Side-chain substitutions in a minibinder for an Actinomycetota regulatory protein

The target was a regulatory protein from Actinomycetota.

Target sequence: MVEADVHKVRTFIRKEAVVRLPINTQNMQFIVATLPEAVIDFESKQPRIDSDGQPISAVGLIALGADGAEILSVKVAGQPKGLTQGSLVKVTGLLATTWQMGDRHGVSFRAEGIEPLNPPRTASAA

Starting minibinder sequence: SAEADREARAFRERARGMSGLPLTYSILTFIARQARKAGDKPYDPFSPEDEALWERLRARGMRVPRSILRRIPRAIKRAIYEVLSR

Here is the predicted structure of the unmutated complex.
Amino acid sequence: MVEADVHKVRTFIRKEAVVRLPINTQNMQFIVATLPEAVIDFESKQPRIDSDGQPISAVGLIALGADGAEILSVKVAGQPKGLTQGSLVKVTGLLATTWQMGDRHGVSFRAEGIEPLNPPRTASAA
Amino acid sequence: SAEADREARAFRERARGMSGLPLTYSILTFIARQARKAGDKPYDPFSPEDEALWERLRARGMRVPRSILRRIPRAIKRAIYEVLSR
């Protein structure tokens, strides 16, 4: 539709331009603020699933860095185990993704893994 | 709401005597839990009171997105502001 294309793009509600920013976590510490909860897709009312068929969880973290503390909601595939509120975790593959939908914009966070930093010394599963 | 008022009072009691990093952790955990409880509730406009709290948090090294702060019940925002004003 040529006319729709020349009209203001703001009349089309679509997710635009995504900037992917890997975050260096070497000088950061992470503390669990809220335990993992399944992410429910608003439209389908079903758990959001990753490419491997695992549900996606959201974990509330406090990121402690040189410039202070920040609250993050971080998505991760599966359901991280062994997390307790107030405990330190190791965050691997932390990625910030910018998004825009109409006049709204923001940053979402995901991680490849969230694990207890000092897990209890149990015999490893292997 | 009555639940928010109860939680606000409880937070004031828990924060009594706290300072430094323990207080920072307590505030951020409280905010994170309250924002999760609020879920997808409609946002109110960001009020001057919200802006004042946001600035106070930032001055203390706490970075809380405005979208998260907007979800927090007013009674809880007041409790946090009062604790930060000690």

All structures were computer models, and every effect on binding was predicted from those models rather than measured.

The first variant combined R63T, in a binder loop, with I68M, in helix 4, and was predicted to stabilize the complex greatly. Arg63 had rested against target Glu70 and hydrogen-bonded, backbone to backbone, with target Ala69. Thr63 kept both interactions and added a backbone bond to target Ile71. Ile68 had only grazed Ile71, whereas the longer Met68 packed against it, and binder Val64 replaced binder Ile31 as another of its partners. Fuller pairing with this strand and better hydrophobic cover may both have helped. This variant became the parent, the design on which further substitutions were made.

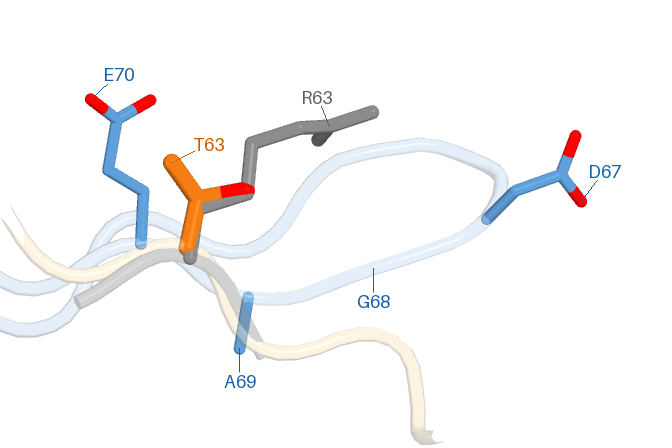
R63T beside target Ala69 and Glu70, with the old side chain in gray, the new one in orange and target residues in blue. In every panel, a dashed line is a polar contact in that particular model; some don't hold up in repeat predictions, and the text doesn't count them.

Pairing the reversion T63R with M68T was expected to reduce affinity sharply. The binder loop lost its backbone bond to target Ile71, and the short, polar Thr68 made no lasting contact. Binder Ile31 returned to Ile71, but binder Ala32 left it, and a hydrogen bond from binder Arg33 to target Gln85 disappeared. The result again suggested that Ile71 favored both backbone pairing and nonpolar cover. The parent was retained.

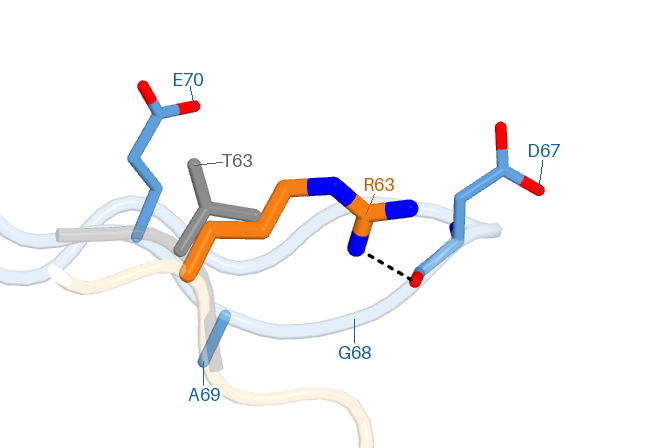
T63R near target Ala69 and Glu70.

Y25I and T29I, both in helix 2, were together expected to enhance affinity substantially. Tyr25 had touched target Ile31, Ile62 and Gly86 and hydrogen-bonded to the Gly86 backbone; Ile25 kept only the Ile31 contact. Ile29, however, sat firmly against target Ala33, Ile62 and Gln85, which Thr29 had merely brushed, and binder Ile31 regained target Ile71. Replacing a hydroxyl with hydrocarbon at position 29 plausibly suited this largely nonpolar patch, although neither substitution was tested alone. Both were carried forward in the new parent.

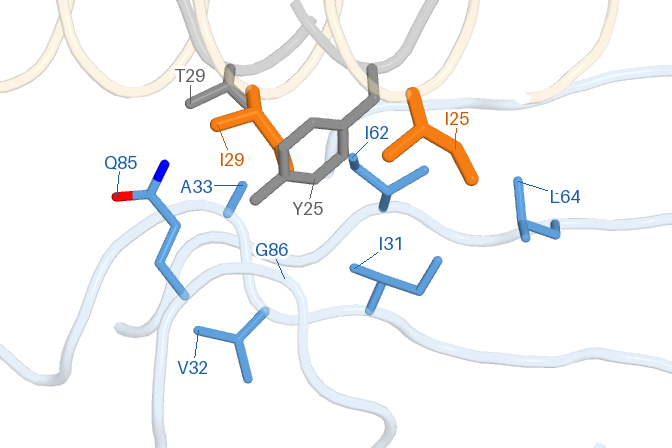
Y25I and T29I among target Ile31, Ala33, Ile62, Gln85 and Gly86.

With L28P and R36L, also in helix 2, the complex was predicted to be strongly destabilized. No reliable binding arrangement emerged. In the parent, Leu28 lay against target Ile62, Ala69 and Ile71, while Arg36 contacted target Thr34, hydrogen-bonded to the Leu35 backbone and formed a salt bridge with Glu37. Proline tends to break helices and leucine cannot make those polar interactions, so either could have been responsible.

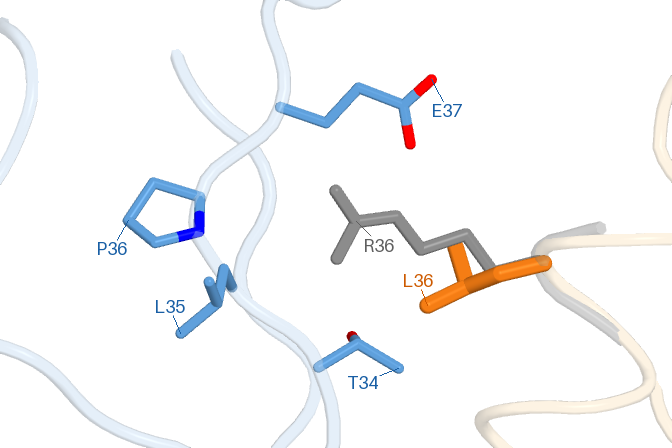
R36L, laid onto the parent's pose, near target Thr34, Leu35 and Glu37.

The next variant carried R33I and R36Y in helix 2, and a large reduction in affinity was expected. Binder Ile33, like the arginine before it, only skimmed the target. Tyr36 touched and hydrogen-bonded to target Glu37 but gave up the salt bridge and the contacts with Thr34 and Leu35. A neutral hydroxyl appeared to be a poor replacement for arginine's charged, multiply bonding tip.

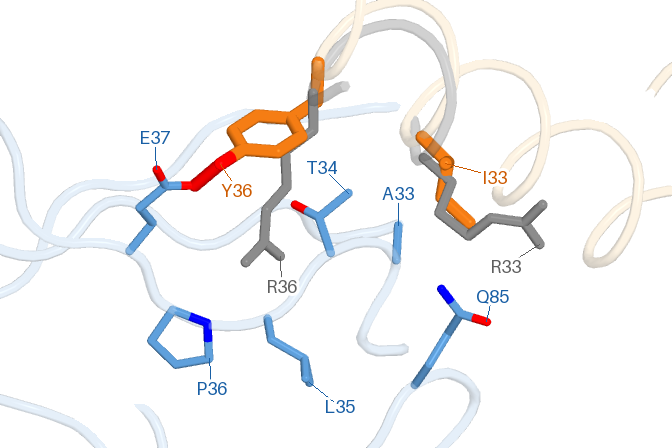
R36Y and R33I near target Ala33, Thr34, Glu37 and Gln85.

L21K with R33V left the predicted affinity essentially unchanged. Both helix 2 positions lay at the margin of the interface. Lys21 lost the faint contact that leucine had made with target Leu64, and Val33 lightly touched target Ala33, Thr34 and Gln85. Neither original side chain seemed essential, but the parent was kept.

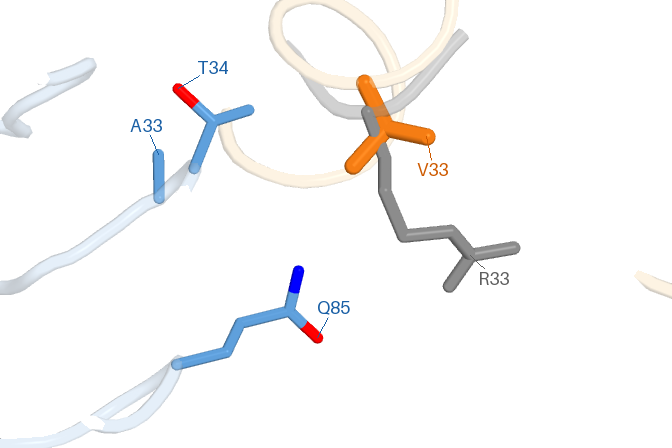
R33V beside target Ala33, Thr34 and Gln85.

Combining R36H in helix 2 with T63Q in the loop was predicted to destabilize the complex. Binder Gln63 preserved both backbone bonds and the contact with target Glu70. His36 retained only a hydrogen bond to target Glu37. The shorter, mostly uncharged histidine was therefore the likelier cause, having lost the salt bridge and the reach to target Thr34 and Leu35.

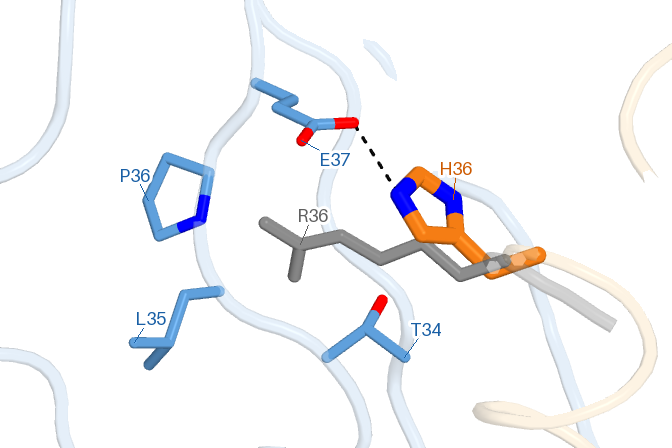
R36H near target Thr34, Leu35 and Glu37.

Affinity was expected to fall steeply with L28E in helix 2 and Y43V in a loop. The model could not place this binder with confidence. Binder Tyr43 had made no persistent target contact, whereas Glu28 would bring a charge to the nonpolar patch of target Ile62, Ala69 and Ile71. The cost of burying a carboxylate was a plausible explanation, though Y43V might have affected the binder's fold.

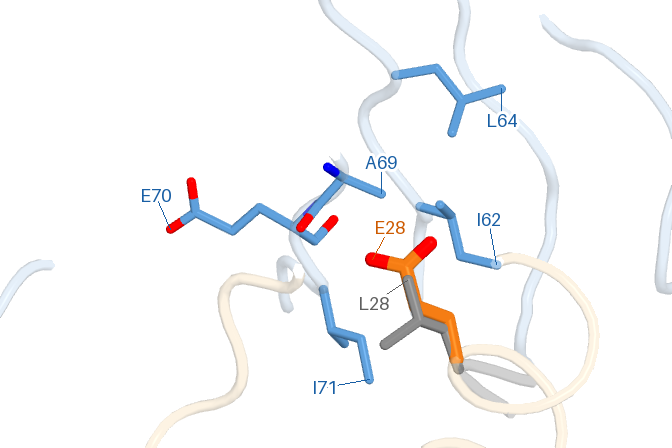
L28E, superimposed on the parent's pose, facing target Ile62, Ala69 and Ile71.

When L28P was paired with R36K, severe destabilization was predicted, and the binding arrangement was again uncertain. Lysine preserved the positive charge that had faced target Glu37, but proline would remove leucine's hydrophobic reach and probably distort helix 2. This variant therefore could not show whether lysine was an adequate replacement for binder Arg36.

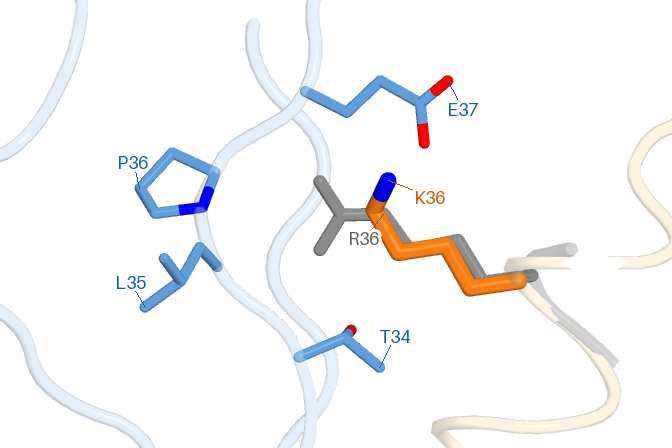
R36K, overlaid on the parent's pose, near target Thr34, Leu35 and Glu37.

R36E in helix 2 and M62L in the loop were expected to reduce affinity greatly. Glu36 still touched target Thr34, but it placed a negative charge close to target Glu37, presumably turning attraction into repulsion. Binder Leu62 grazed target Ala69 much as methionine had, while binder Leu28 lost its contact with that residue.

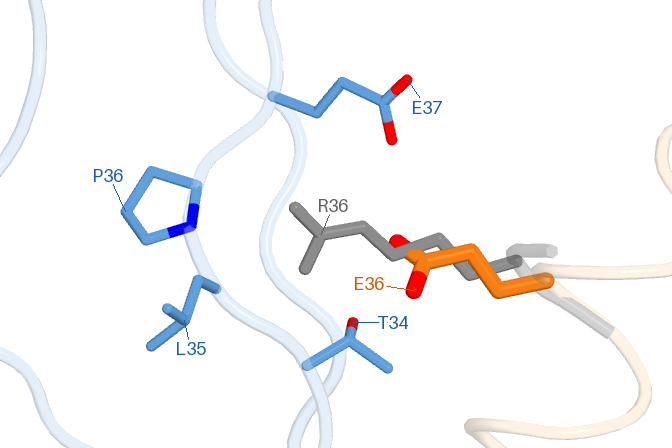
R36E beside target Thr34 and Glu37.

Introducing I29Y and R33Y into helix 2 was predicted to destabilize the complex considerably. Tyr29 kept isoleucine's contacts with target Ala33, Ile62 and Gln85 and also reached target Ile31, while Tyr33 just brushed target Thr34, no longer reaching Gln85. The contacts did not explain the outcome, although two bulky rings one turn apart may have fitted poorly.

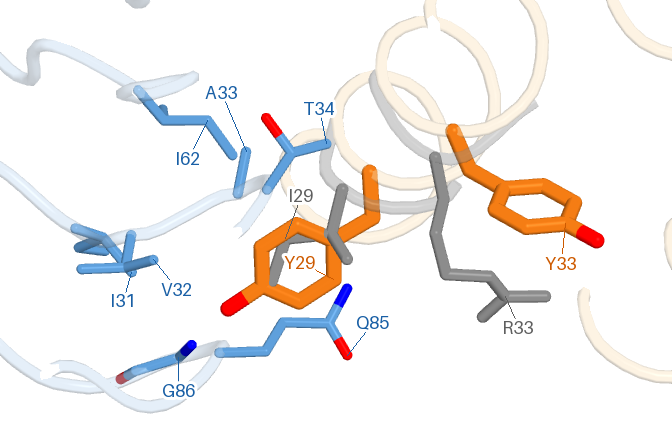
I29Y and R33Y near target Ile31, Ala33, Thr34, Ile62 and Gln85.

For I25F in helix 2 with Y43M in a loop, the expectation was a major reduction in affinity. Phe25 maintained the contact with target Ile31 and added one with target Leu64, and binder position 43 still made no sustained contact. No interaction was visibly lost, so the cause remained unclear; ring bulk or a change within the binder was possible.

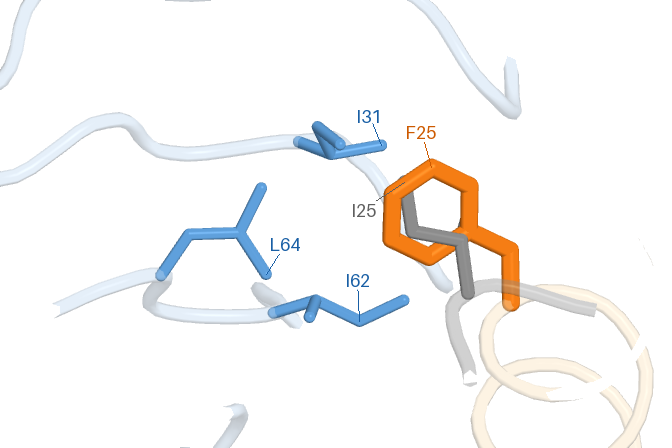
I25F beside target Ile31, Ile62 and Leu64.

The helix 2 substitutions L28I and R36M were predicted to be highly destabilizing. No dependable model of the complex resulted. Methionine is long and flexible but lacks the charge that had paired with target Glu37. Isoleucine is as nonpolar as leucine, yet it branches nearer the backbone and might fit differently against target Ile62, Ala69 and Ile71.

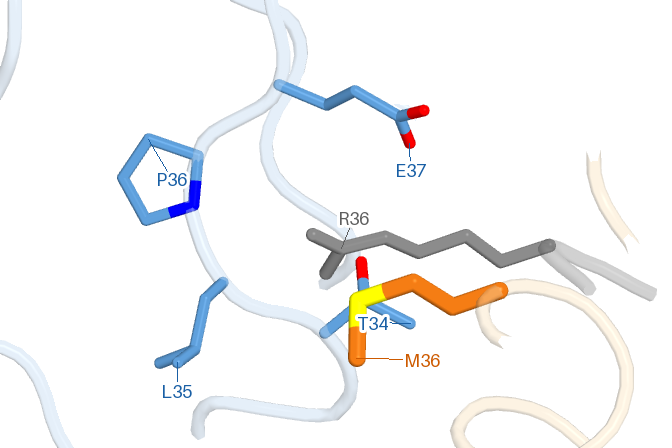
R36M, placed on the parent's pose, near target Thr34, Leu35 and Glu37.

A variant bearing I25V in helix 2 and G61I in the loop was expected to have much lower affinity. Val25 still touched target Ile31, and binder Ile61 kept the backbone bond to target Ala69 while adding contact with target Gly68. These contacts offered no clear explanation. Valine may have filled its site less well, or the loop may have needed a backbone conformation that favors glycine.

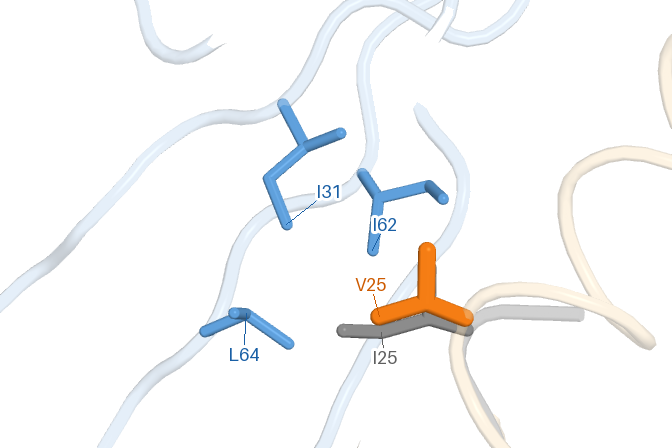
I25V near target Ile31, Ile62 and Leu64.

I31M in helix 2, together with G61Q, was predicted to destabilize the complex markedly. Binder Met31 failed to hold isoleucine's contact with target Ile71. Gln61 retained the backbone bond to target Ala69 and touched target Asp67, but binder Leu28 slipped from Ala69 and binder Val64 from Ile71. Either substitution could have loosened the hydrophobic packing along this strand.

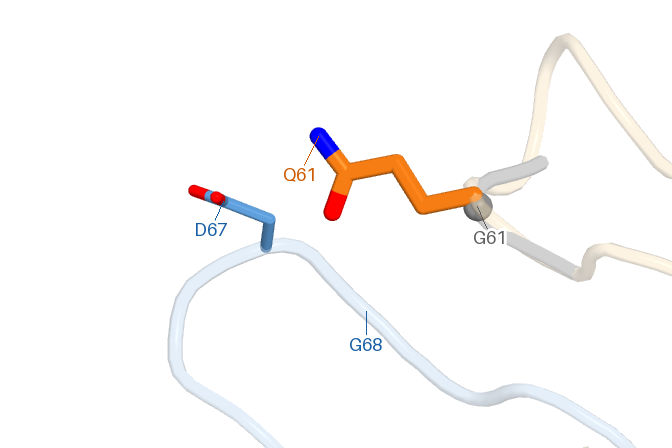
G61Q beside target Asp67 and Gly68.

S1G at the binder's N-terminus and R33Y in helix 2 were expected to reduce affinity drastically. The binder could not be positioned reliably. Ser1 had made no stable contact and Arg33 only slight ones, with target Thr34 and Gln85, so lost interactions hardly explained the result. Since valine had been tolerated at position 33 and both variants with tyrosine there fared poorly, the ring's bulk was a reasonable suspect.

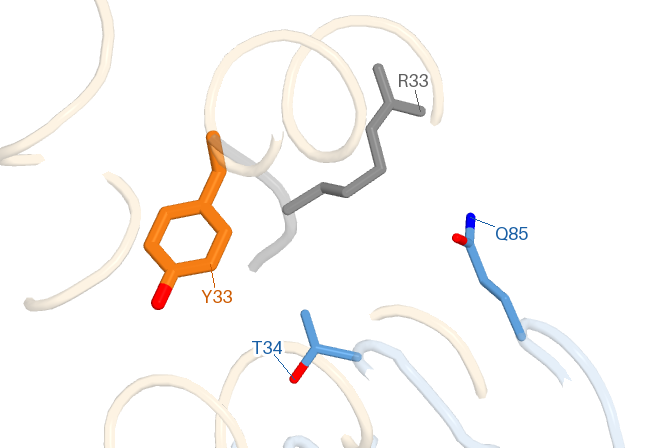
R33Y, laid onto the parent's pose, near target Thr34 and Gln85.

Substantial destabilization was predicted for L28V in helix 2 with M62L in the loop. This variant also lacked a convincing bound arrangement. The shorter valine may have been unable to span target Ile62, Ala69 and Ile71. However, M62L, at a position that only grazed target Ala69, had appeared in another unfavorable variant and could have contributed.

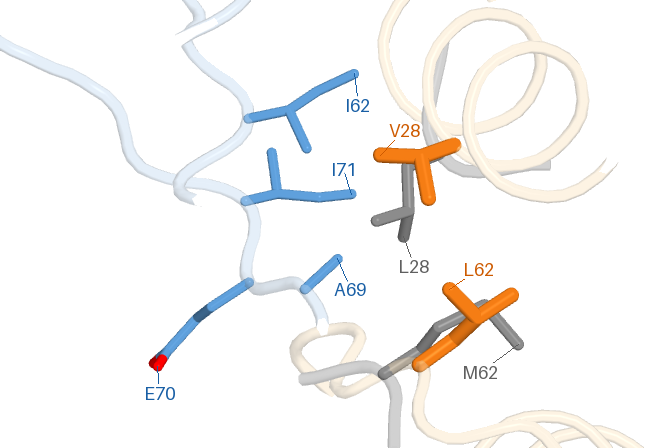
L28V and M62L near target Ile62, Ala69 and Ile71.

The best design overall was thus the third variant, carrying Y25I, T29I, R63T and I68M. Its interface was modelled with confidence, and it was expected to bind far more strongly than the starting design.

Final minibinder sequence: SAEADREARAFRERARGMSGLPLTISILIFIARQARKAGDKPYDPFSPEDEALWERLRARGMTVPRSMLRRIPRAIKRAIYEVLSR

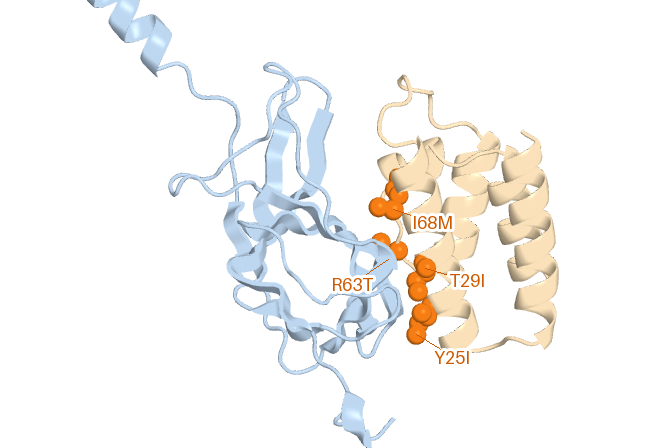
The final complex, with the target in pale blue, the binder in pale orange and side chains that differ from the start as orange spheres.

Taken together, the predictions favored aliphatic side chains covering the target's nonpolar strand surface: binder Ile25 on target Ile31, Leu28 across target Ile62, Ala69 and Ile71, and Ile29 against target Ala33, Ile62 and Gln85. Binder Ile31, Ala32, Val64 and Met68 further enclosed target Ile71. On the polar side, they favored arginine at binder position 36, able to reach both target Glu37 and the Leu35 backbone, and a loop in which binder Gly61 and Thr63 paired with the backbone of target Ala69 and Ile71.

Because substitutions came in pairs, individual preferences remained inferences. The predictions nonetheless argued against proline, charge or branching near the backbone at binder position 28, neutral or acidic residues at 36, aromatic rings at 25, 29 and 33, a short polar residue at 68, and replacement of Gly61. Additional contacts alone were no guarantee of better predicted affinity.